The target was an HPt domain-containing protein from Arthrobacter.

Target sequence: MSGQQSDEDMGGGCLPVLDAQPLWVLTEQAGRAVAERFFNDYLDLLPARSASIVAGLAAEDRGRTLDAVVSLRVTSAMAGALQMEESSRALERQLHVGDWSDAKTVREELSRNILRIVSEVQRQGRLSR

Starting nanobody, numbered sequentially along the chain: EVQLVESGGGLVQPGGSLTLSCAASGFTFSTYIMAWYRQAPGKKRELVAGITPWGDTLYMDSVKGRFTISRDNAKNSVYLQMNSLRAEDTAVYYCAAISLRGGRVTMYWGQGTLVTVSS

Predicted starting complex, target first:
């Protein structure tokens, strides 16, 4: 991105792995059960969504890859997974301008975000015992 | 029944090396995230390294470049190669199997293996 990226740059190394605010808003609007179900579905689908992006990149299928990346970005934003949202947004911008990212490099970035989300959920005490 | 059995802990001098192993049974190993955690006396258990089913890894900053996590899906095993050990690496090390299925982070733990780094 050539222009200003101050929000993402300021939050790059400082972005929380999980921000509670989006789920708090959903809880207030639709109830705790709805927000919990959404977050649980988000976690359940992370491996599949990540695999779809990697497969699209390996196949050089721009449309499929963009659809999968947008899905991950939007659901990450709603879940409060800010680092995963940032990674997805950066990839989305690259694909829009025709810069193809290496599938292995993207897989590694997405996998690291998944591991960070897992660690943060465990740290916050949201684990089933 | 999920079982995780760690081995390879022991006493080692600073600068030394150890390899921890974790043998897993009772689940489809190749589909699980695997991790090593450690807990030093008086501290909370913390992630040391994690590895996805695809082999992608994450390390805590203090162990990057010194520790290597790996998995062997054919042997249902995960390993932690620890090099350049320091006194602050002294802890009980736990193998963990992690499932996101059902929308929860579900952790299965091994019994732990003690690593002591002392001159």
């Amino acid at each position: 991105m050539s222009g200003q990226q101050s929000d993402e740059d300021m939050g790059g190394g400082c972005l929380p792995v999980l921000d509670a605010q989006p789920l708090w808003v959903l809880t207030e609007q639709a109830g705790r059960a709805v927000a919990e179900r959404f977050f649980n579905d988000y976690l359940d689908l992370l491996p599949a969504r990540s695999a779809s992006i990697v497969a699209g990149l390996a196949a050089e299928d721009r449309g499929r890859t963009l659809d999968a990346v947008v899905s991950l970005r939007v659901t990450s934003a709603m879940a409060g997974a800010l680092q995963m949202e940032e990674s997805s947004r950066a990839l989305e911008r690259q694909l829009h301008v025709g810069d193809w990212s290496d599938a292995k490099t993207v897989r590694e970035e997405l996998s690291r975000n998944i591991l960070r989300i897992v660690s943060e959920v465990q740290r916050q005490g949201r684990l089933s015992r | 029944e999920v079982q995780l059995v760690e081995s390879g802990g022991g006493l080692v001098q600073p600068g030394g090396s150890l390899t921890l192993s974790c043998a897993a049974s009772g689940f489809t190993f190749s589909t699980y995230i695997m991790a090593w955690y450690r807990q030093a006396p008086g501290k909370k258990r913390e992630l040391v390294a994690g590895i996805t089913p695809w082999g992608d890894t994450l390390y805590m900053d203090s162990v990057k470049g010194r520790f290597t996590i790996s998995r062997d899906n054919a042997k249902n095993s995960v390993y932690l190669q620890m090099n350049s050990l320091r006194a602050e690496d002294t802890a009980v090390y736990y193998c963990a199997a992690i499932s996101l299925r059902g929308g929860r982070v579900t952790m299965y733990w091994g019994q732990g293996t003690l690593v002591t780094v002392s001159s």

All structures and outcomes below were computed, and none was verified by measurement.

## Mutant 1

With histidine in place of both Trp54 (CDR2) and Leu100 (CDR3), the nanobody ranked far lower than its parent, the starting design. Trp54 had rested against target Pro47, and Leu100 against target Val118. The mutant could not be placed reliably. Polar histidine may have suited these nonpolar partners poorly, but neither mutation could be blamed alone.

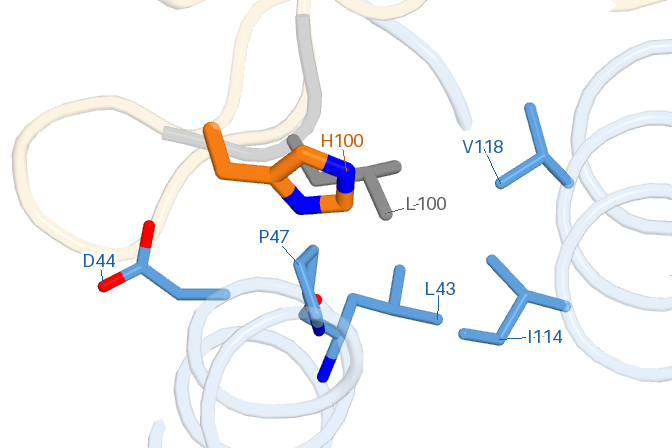
Histidine (orange) in place of Leu100 (gray), with target residues including Leu43, Pro47 and Val118 in blue. Dashes in these pictures mark polar contacts in a single prediction; the text goes by what most predictions agree on, which may be fewer bonds.

## Mutant 2

Valine in place of Thr57 in CDR2 was predicted to be neutral and was not kept. Both side chains only grazed target Arg112 and Leu115, so exchanging a hydroxyl for a methyl probably altered little at the interface.

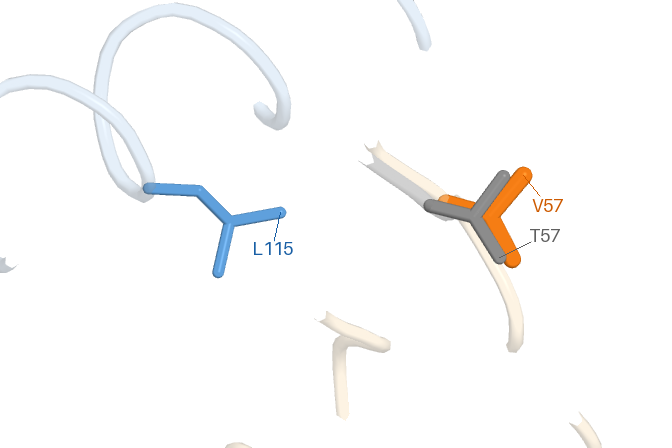
Valine in place of Thr57, near target Leu115.

## Mutant 3

Tryptophan in place of Leu58 in CDR2 was a large predicted loss. Leucine had lain against target Arg112, Leu115 and Arg116, whereas the mutant gave no dependable binding geometry. The indole was perhaps too bulky for that stretch of helix.

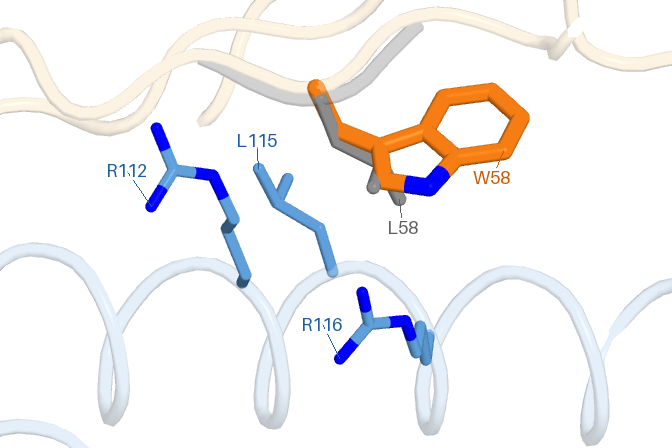
Tryptophan in place of Leu58, overlaid on the parent's pose beside target Arg112, Leu115 and Arg116.

## Mutant 4

Tyrosine in place of Leu100 underperformed badly in silico. The parent's leucine had touched target Val118, but the mutant's position was uncertain. A larger ring with a polar tip may have been a poor match for this aliphatic patch.

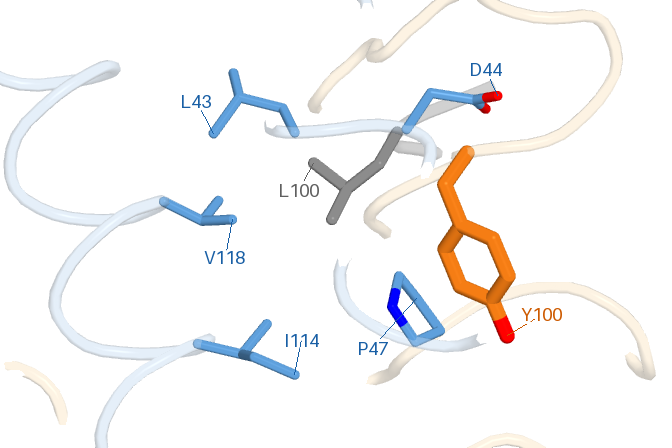
Tyrosine in place of Leu100, among target Leu43, Asp44, Pro47, Ile114 and Val118.

## Mutant 5

Phenylalanine in place of Met107 in CDR3 outperformed the parent in silico, and this mutant became the new parent. Methionine had contacted Leu127 in the target's terminal loop; phenylalanine instead met Val118 and Gln122 on the preceding helix. A flat, rigid ring plausibly covered that surface better than a flexible chain.

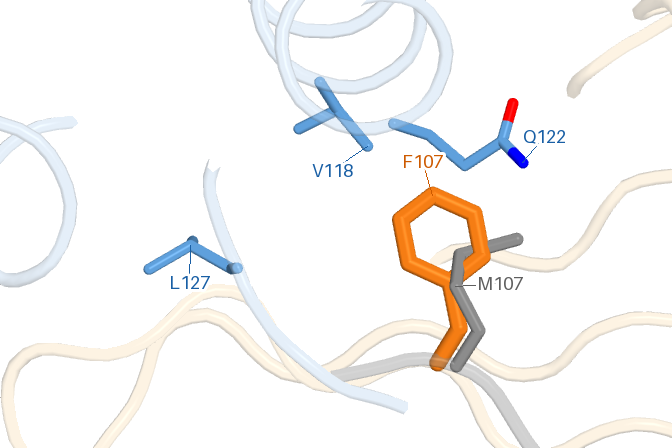
Phenylalanine in place of Met107, with target Val118, Gln122 and Leu127.

## Mutant 6

Glutamine in place of Trp54 left the ranking essentially unchanged, and tryptophan stayed. In this parent the indole leaned on target Arg107, which glutamine hardly reached. That packing therefore seemed dispensable.

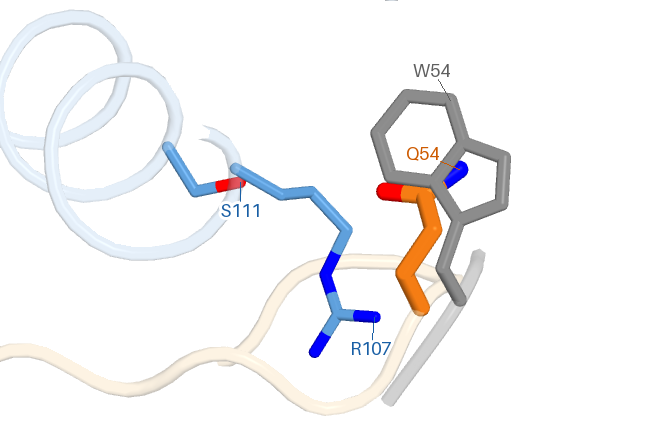
Glutamine in place of Trp54, beside target Arg107 and Ser111.

## Mutant 7

Threonine in place of Asp56 (CDR2), together with phenylalanine in place of Ile98 (CDR3), was far inferior by the score. Threonine still touched target Glu108 and Ser111 but lacked aspartate's salt bridge to Arg107 and hydrogen bond to Ser111. Phe98 retained the contact with target Val118, while binder Val105 lost target Val121. The missing polar bonds were a likely cause, though the larger ring could also have contributed.

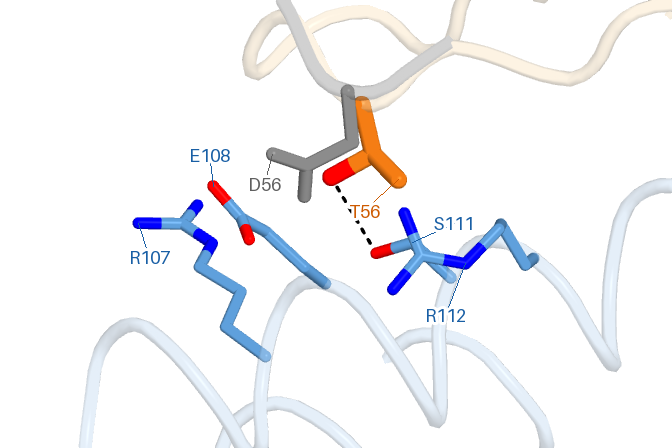
Threonine in place of Asp56, with target Arg107, Glu108, Ser111 and Arg112.

## Mutant 8

Valine in place of Thr57, now on the parent carrying Phe107, ranked higher and was carried forward. Position 57 remained at the fringe of target Arg112 and Leu115, but binder Ile33 gained a contact with Leu115. Since the same mutation had been neutral earlier, its benefit appeared indirect and dependent on the surrounding sequence.

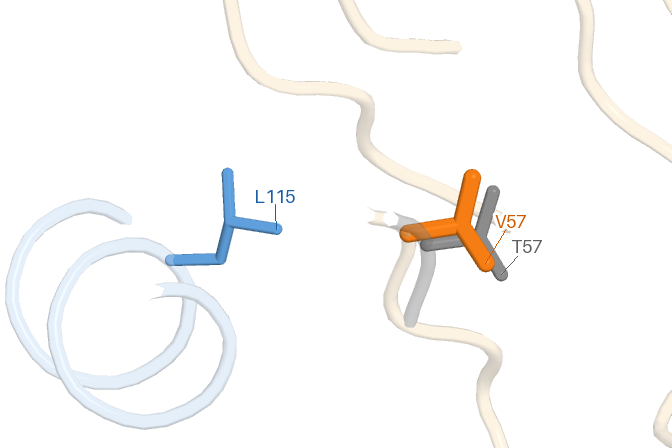
Valine in place of Thr57, shown with target Leu115.

## Mutant 9

Leucine in place of Asp56 was predicted to be strongly deleterious. No trustworthy complex emerged. Leucine's side chain could supply neither the salt bridge to target Arg107 nor the hydrogen bond to Ser111. Together with mutant 7, this suggested that those bonds outweighed any repulsion between aspartate and nearby target Glu108.

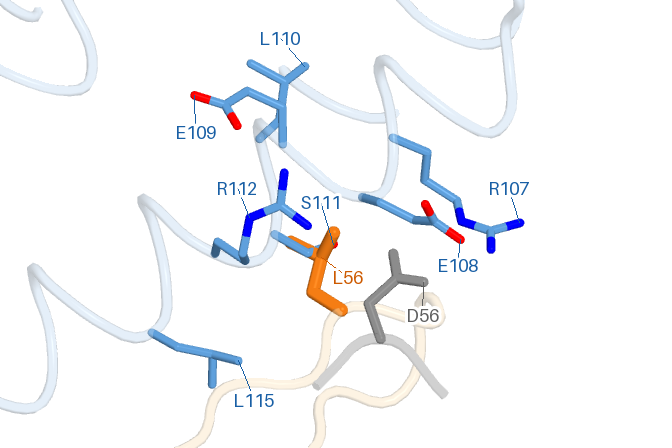
Leucine in place of Asp56, superimposed on the parent's pose near target Arg107, Glu108 and Ser111.

## Mutant 10

Phenylalanine in place of Arg101 in CDR3 ranked level with the parent and was set aside. Either residue merely brushed target Asp44, so arginine's opposite charge had apparently contributed little.

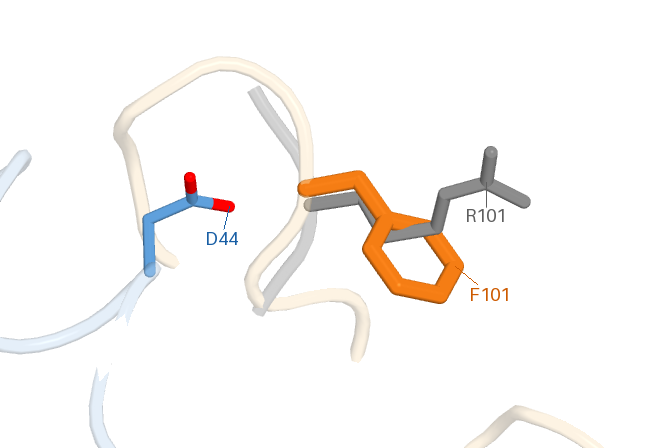
Phenylalanine in place of Arg101, near target Asp44.

## Mutant 11

With leucine in place of Gly50 in CDR2, the mutant ranked far lower. Glycine had been just within reach of target Leu115, and the mutant had no reliable placement. Glycine's lack of a side chain may have left room that the target or neighboring binder residues needed.

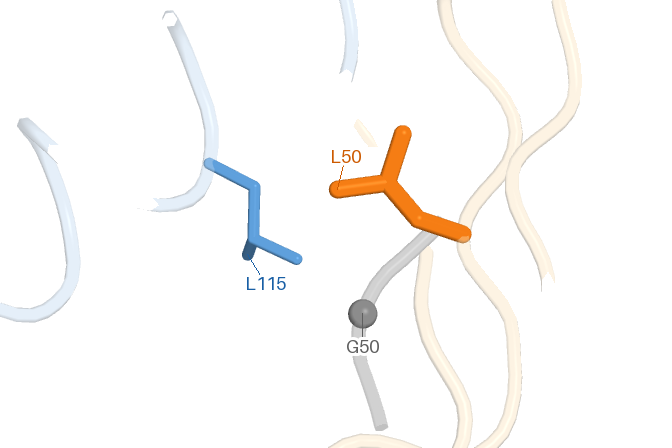
Leucine in place of Gly50, beside target Leu115.

## Mutant 12

Isoleucine in place of Phe107 brought a large predicted loss. It kept the contact with target Gln122 but gave up Val118. Elsewhere, binder Tyr37 gained target Gln122, and binder Val105 lost target Leu43. Hydrophobicity alone seemed insufficient: the shorter, branched side chain probably could not span the surface that the ring had covered.

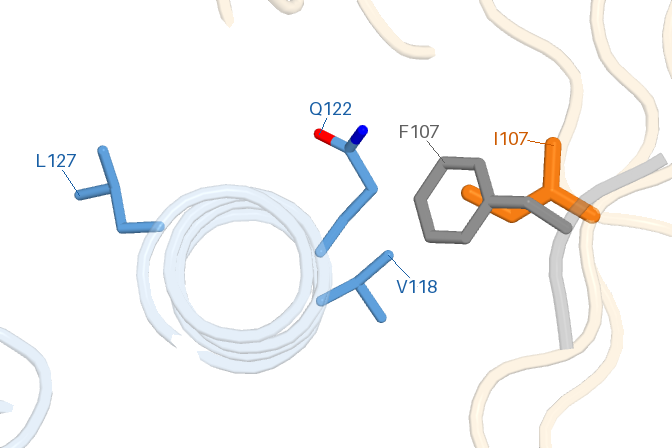
Isoleucine in place of Phe107, with target Val118, Gln122 and Leu127.

## Mutant 13

Methionine in place of Leu58 was markedly inferior by the score. It held target Arg112 and Leu115 but lost Arg116. The binder also shifted, and its Asp56 gained packing against target Arg107. With tryptophan also disfavored, this position appeared to need leucine's particular shape.

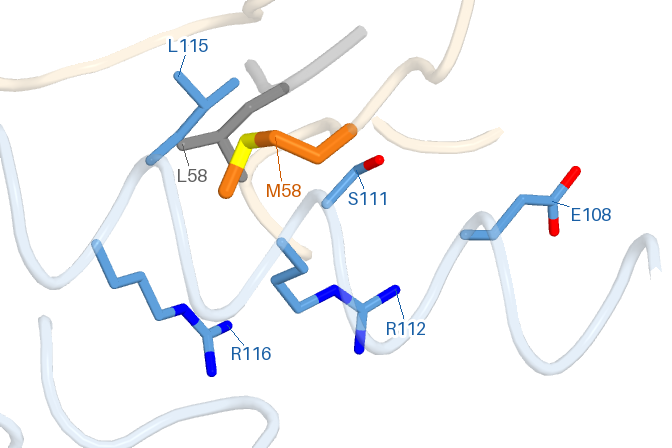
Methionine in place of Leu58, near target residues including Arg112, Leu115 and Arg116.

## Mutant 14

Tyrosine in place of Thr52 and glutamate in place of Trp54, both in CDR2, together underperformed severely in silico. Thr52 had sat against target Ser111 and Leu115, while Trp54 in this parent only skimmed Pro47 and Ser111. The mutant's orientation was unresolved. Crowding by tyrosine or the added negative charge could have been responsible, but their effects were not separated.

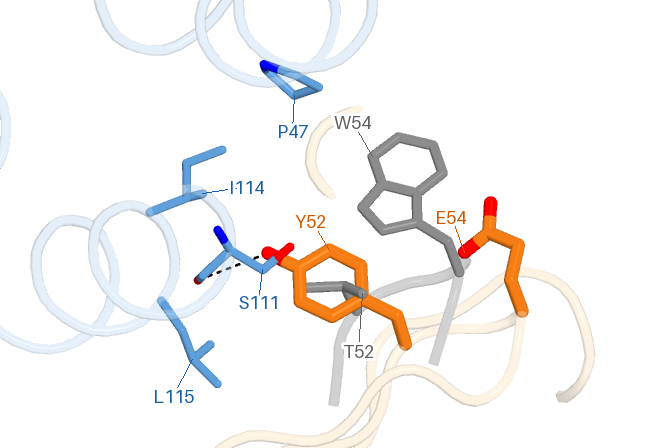
Tyrosine in place of Thr52 and glutamate in place of Trp54, with target Pro47, Ser111, Ile114 and Leu115.

## Mutant 15

Isoleucine in place of both Thr31 (CDR1) and Phe107 was predicted to be highly deleterious. Position 31 made no consistent target contact before or after. Ile107 again kept target Gln122 without Val118, and binder Ile33, Val105 and Trp109 lost target Leu115, Leu43 and Gln122, respectively. Mutant 12 suggested that removing the ring was enough to explain the result.

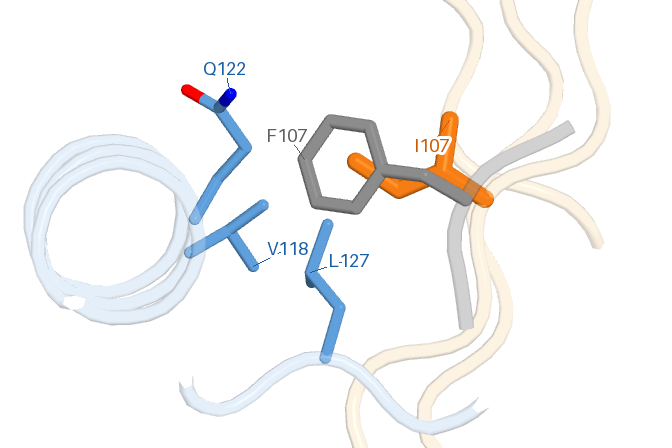
Isoleucine in place of Phe107, beside target Val118, Gln122 and Leu127.

## Mutant 16

Valine in place of Thr52, combined with asparagine in place of Val105 in CDR3, was a predicted gain, and both mutations were kept. Val52 preserved the contacts with target Ser111 and Leu115. Asn105 retained target Leu43 and Leu127 but released Val118 and Val121. Binder Trp54 gained target Ile114 and binder Leu100 gained target Leu43, while binder Ile33 lost Leu115. Valine may have matched Leu115 better, or the loops may have settled more favorably; neither mutation was tested alone.

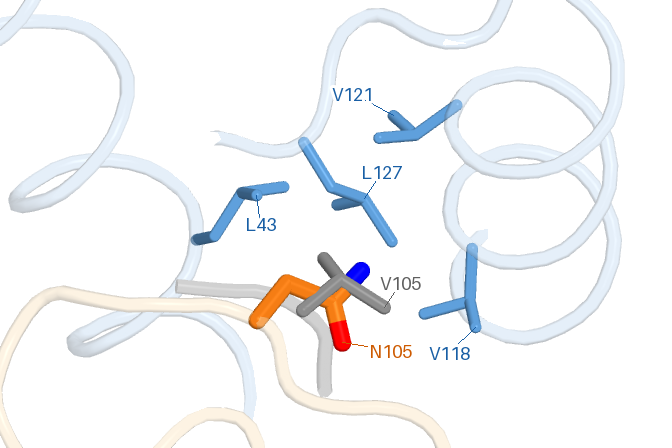
Asparagine in place of Val105, among target Leu43, Val118, Val121 and Leu127.

## What the predictions favored

Mutant 16 was the best design and ranked far higher than the start. It carried valine in place of Thr52 and Thr57, asparagine in place of Val105, and phenylalanine in place of Met107.

Final sequence: EVQLVESGGGLVQPGGSLTLSCAASGFTFSTYIMAWYRQAPGKKRELVAGIVPWGDVLYMDSVKGRFTISRDNAKNSVYLQMNSLRAEDTAVYYCAAISLRGGRNTFYWGQGTLVTVSS

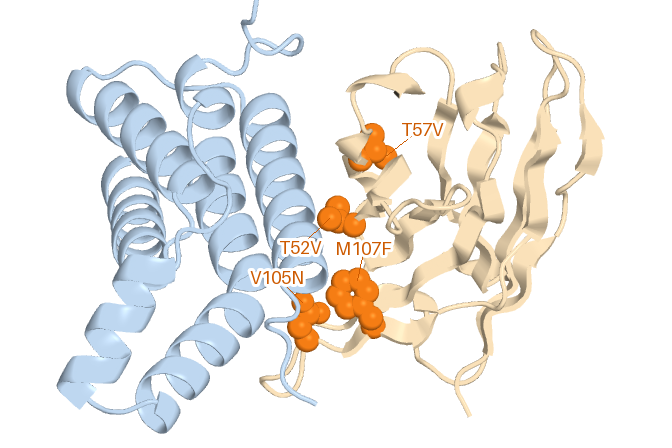
The final complex, with the target pale blue, the binder pale orange and the side chains that differ from the start as orange spheres.

In CDR2, the predictions favored aspartate at 56 to bond with target Arg107 and Ser111, leucine at 58 against Arg112, Leu115 and Arg116, and a compact residue at 52 against Ser111 and Leu115. Valine at 57 helped only once Phe107 was present.

In CDR3, they favored an aromatic ring at 107, which in the final model reached target Val118, Gln122 and Leu127, with binder Trp109 also on Gln122. The aliphatic Ile98 and Leu100 covered target Val118. Asparagine at 105, against target Leu43 and Leu127, was favored in combination with Val52. Binder positions 54 and 101 seemed more permissive, tolerating glutamine and phenylalanine, respectively.

The predictions argued against removing the charge at binder position 56, adding bulk at 50, reshaping Leu58, or placing tyrosine at 100 or isoleucine at 107. Rings at 52 and 98 were also suspect, though tried only in double mutants. Overall, they favored closely fitted nonpolar side chains along the target helix, anchored by the aspartate's salt bridge.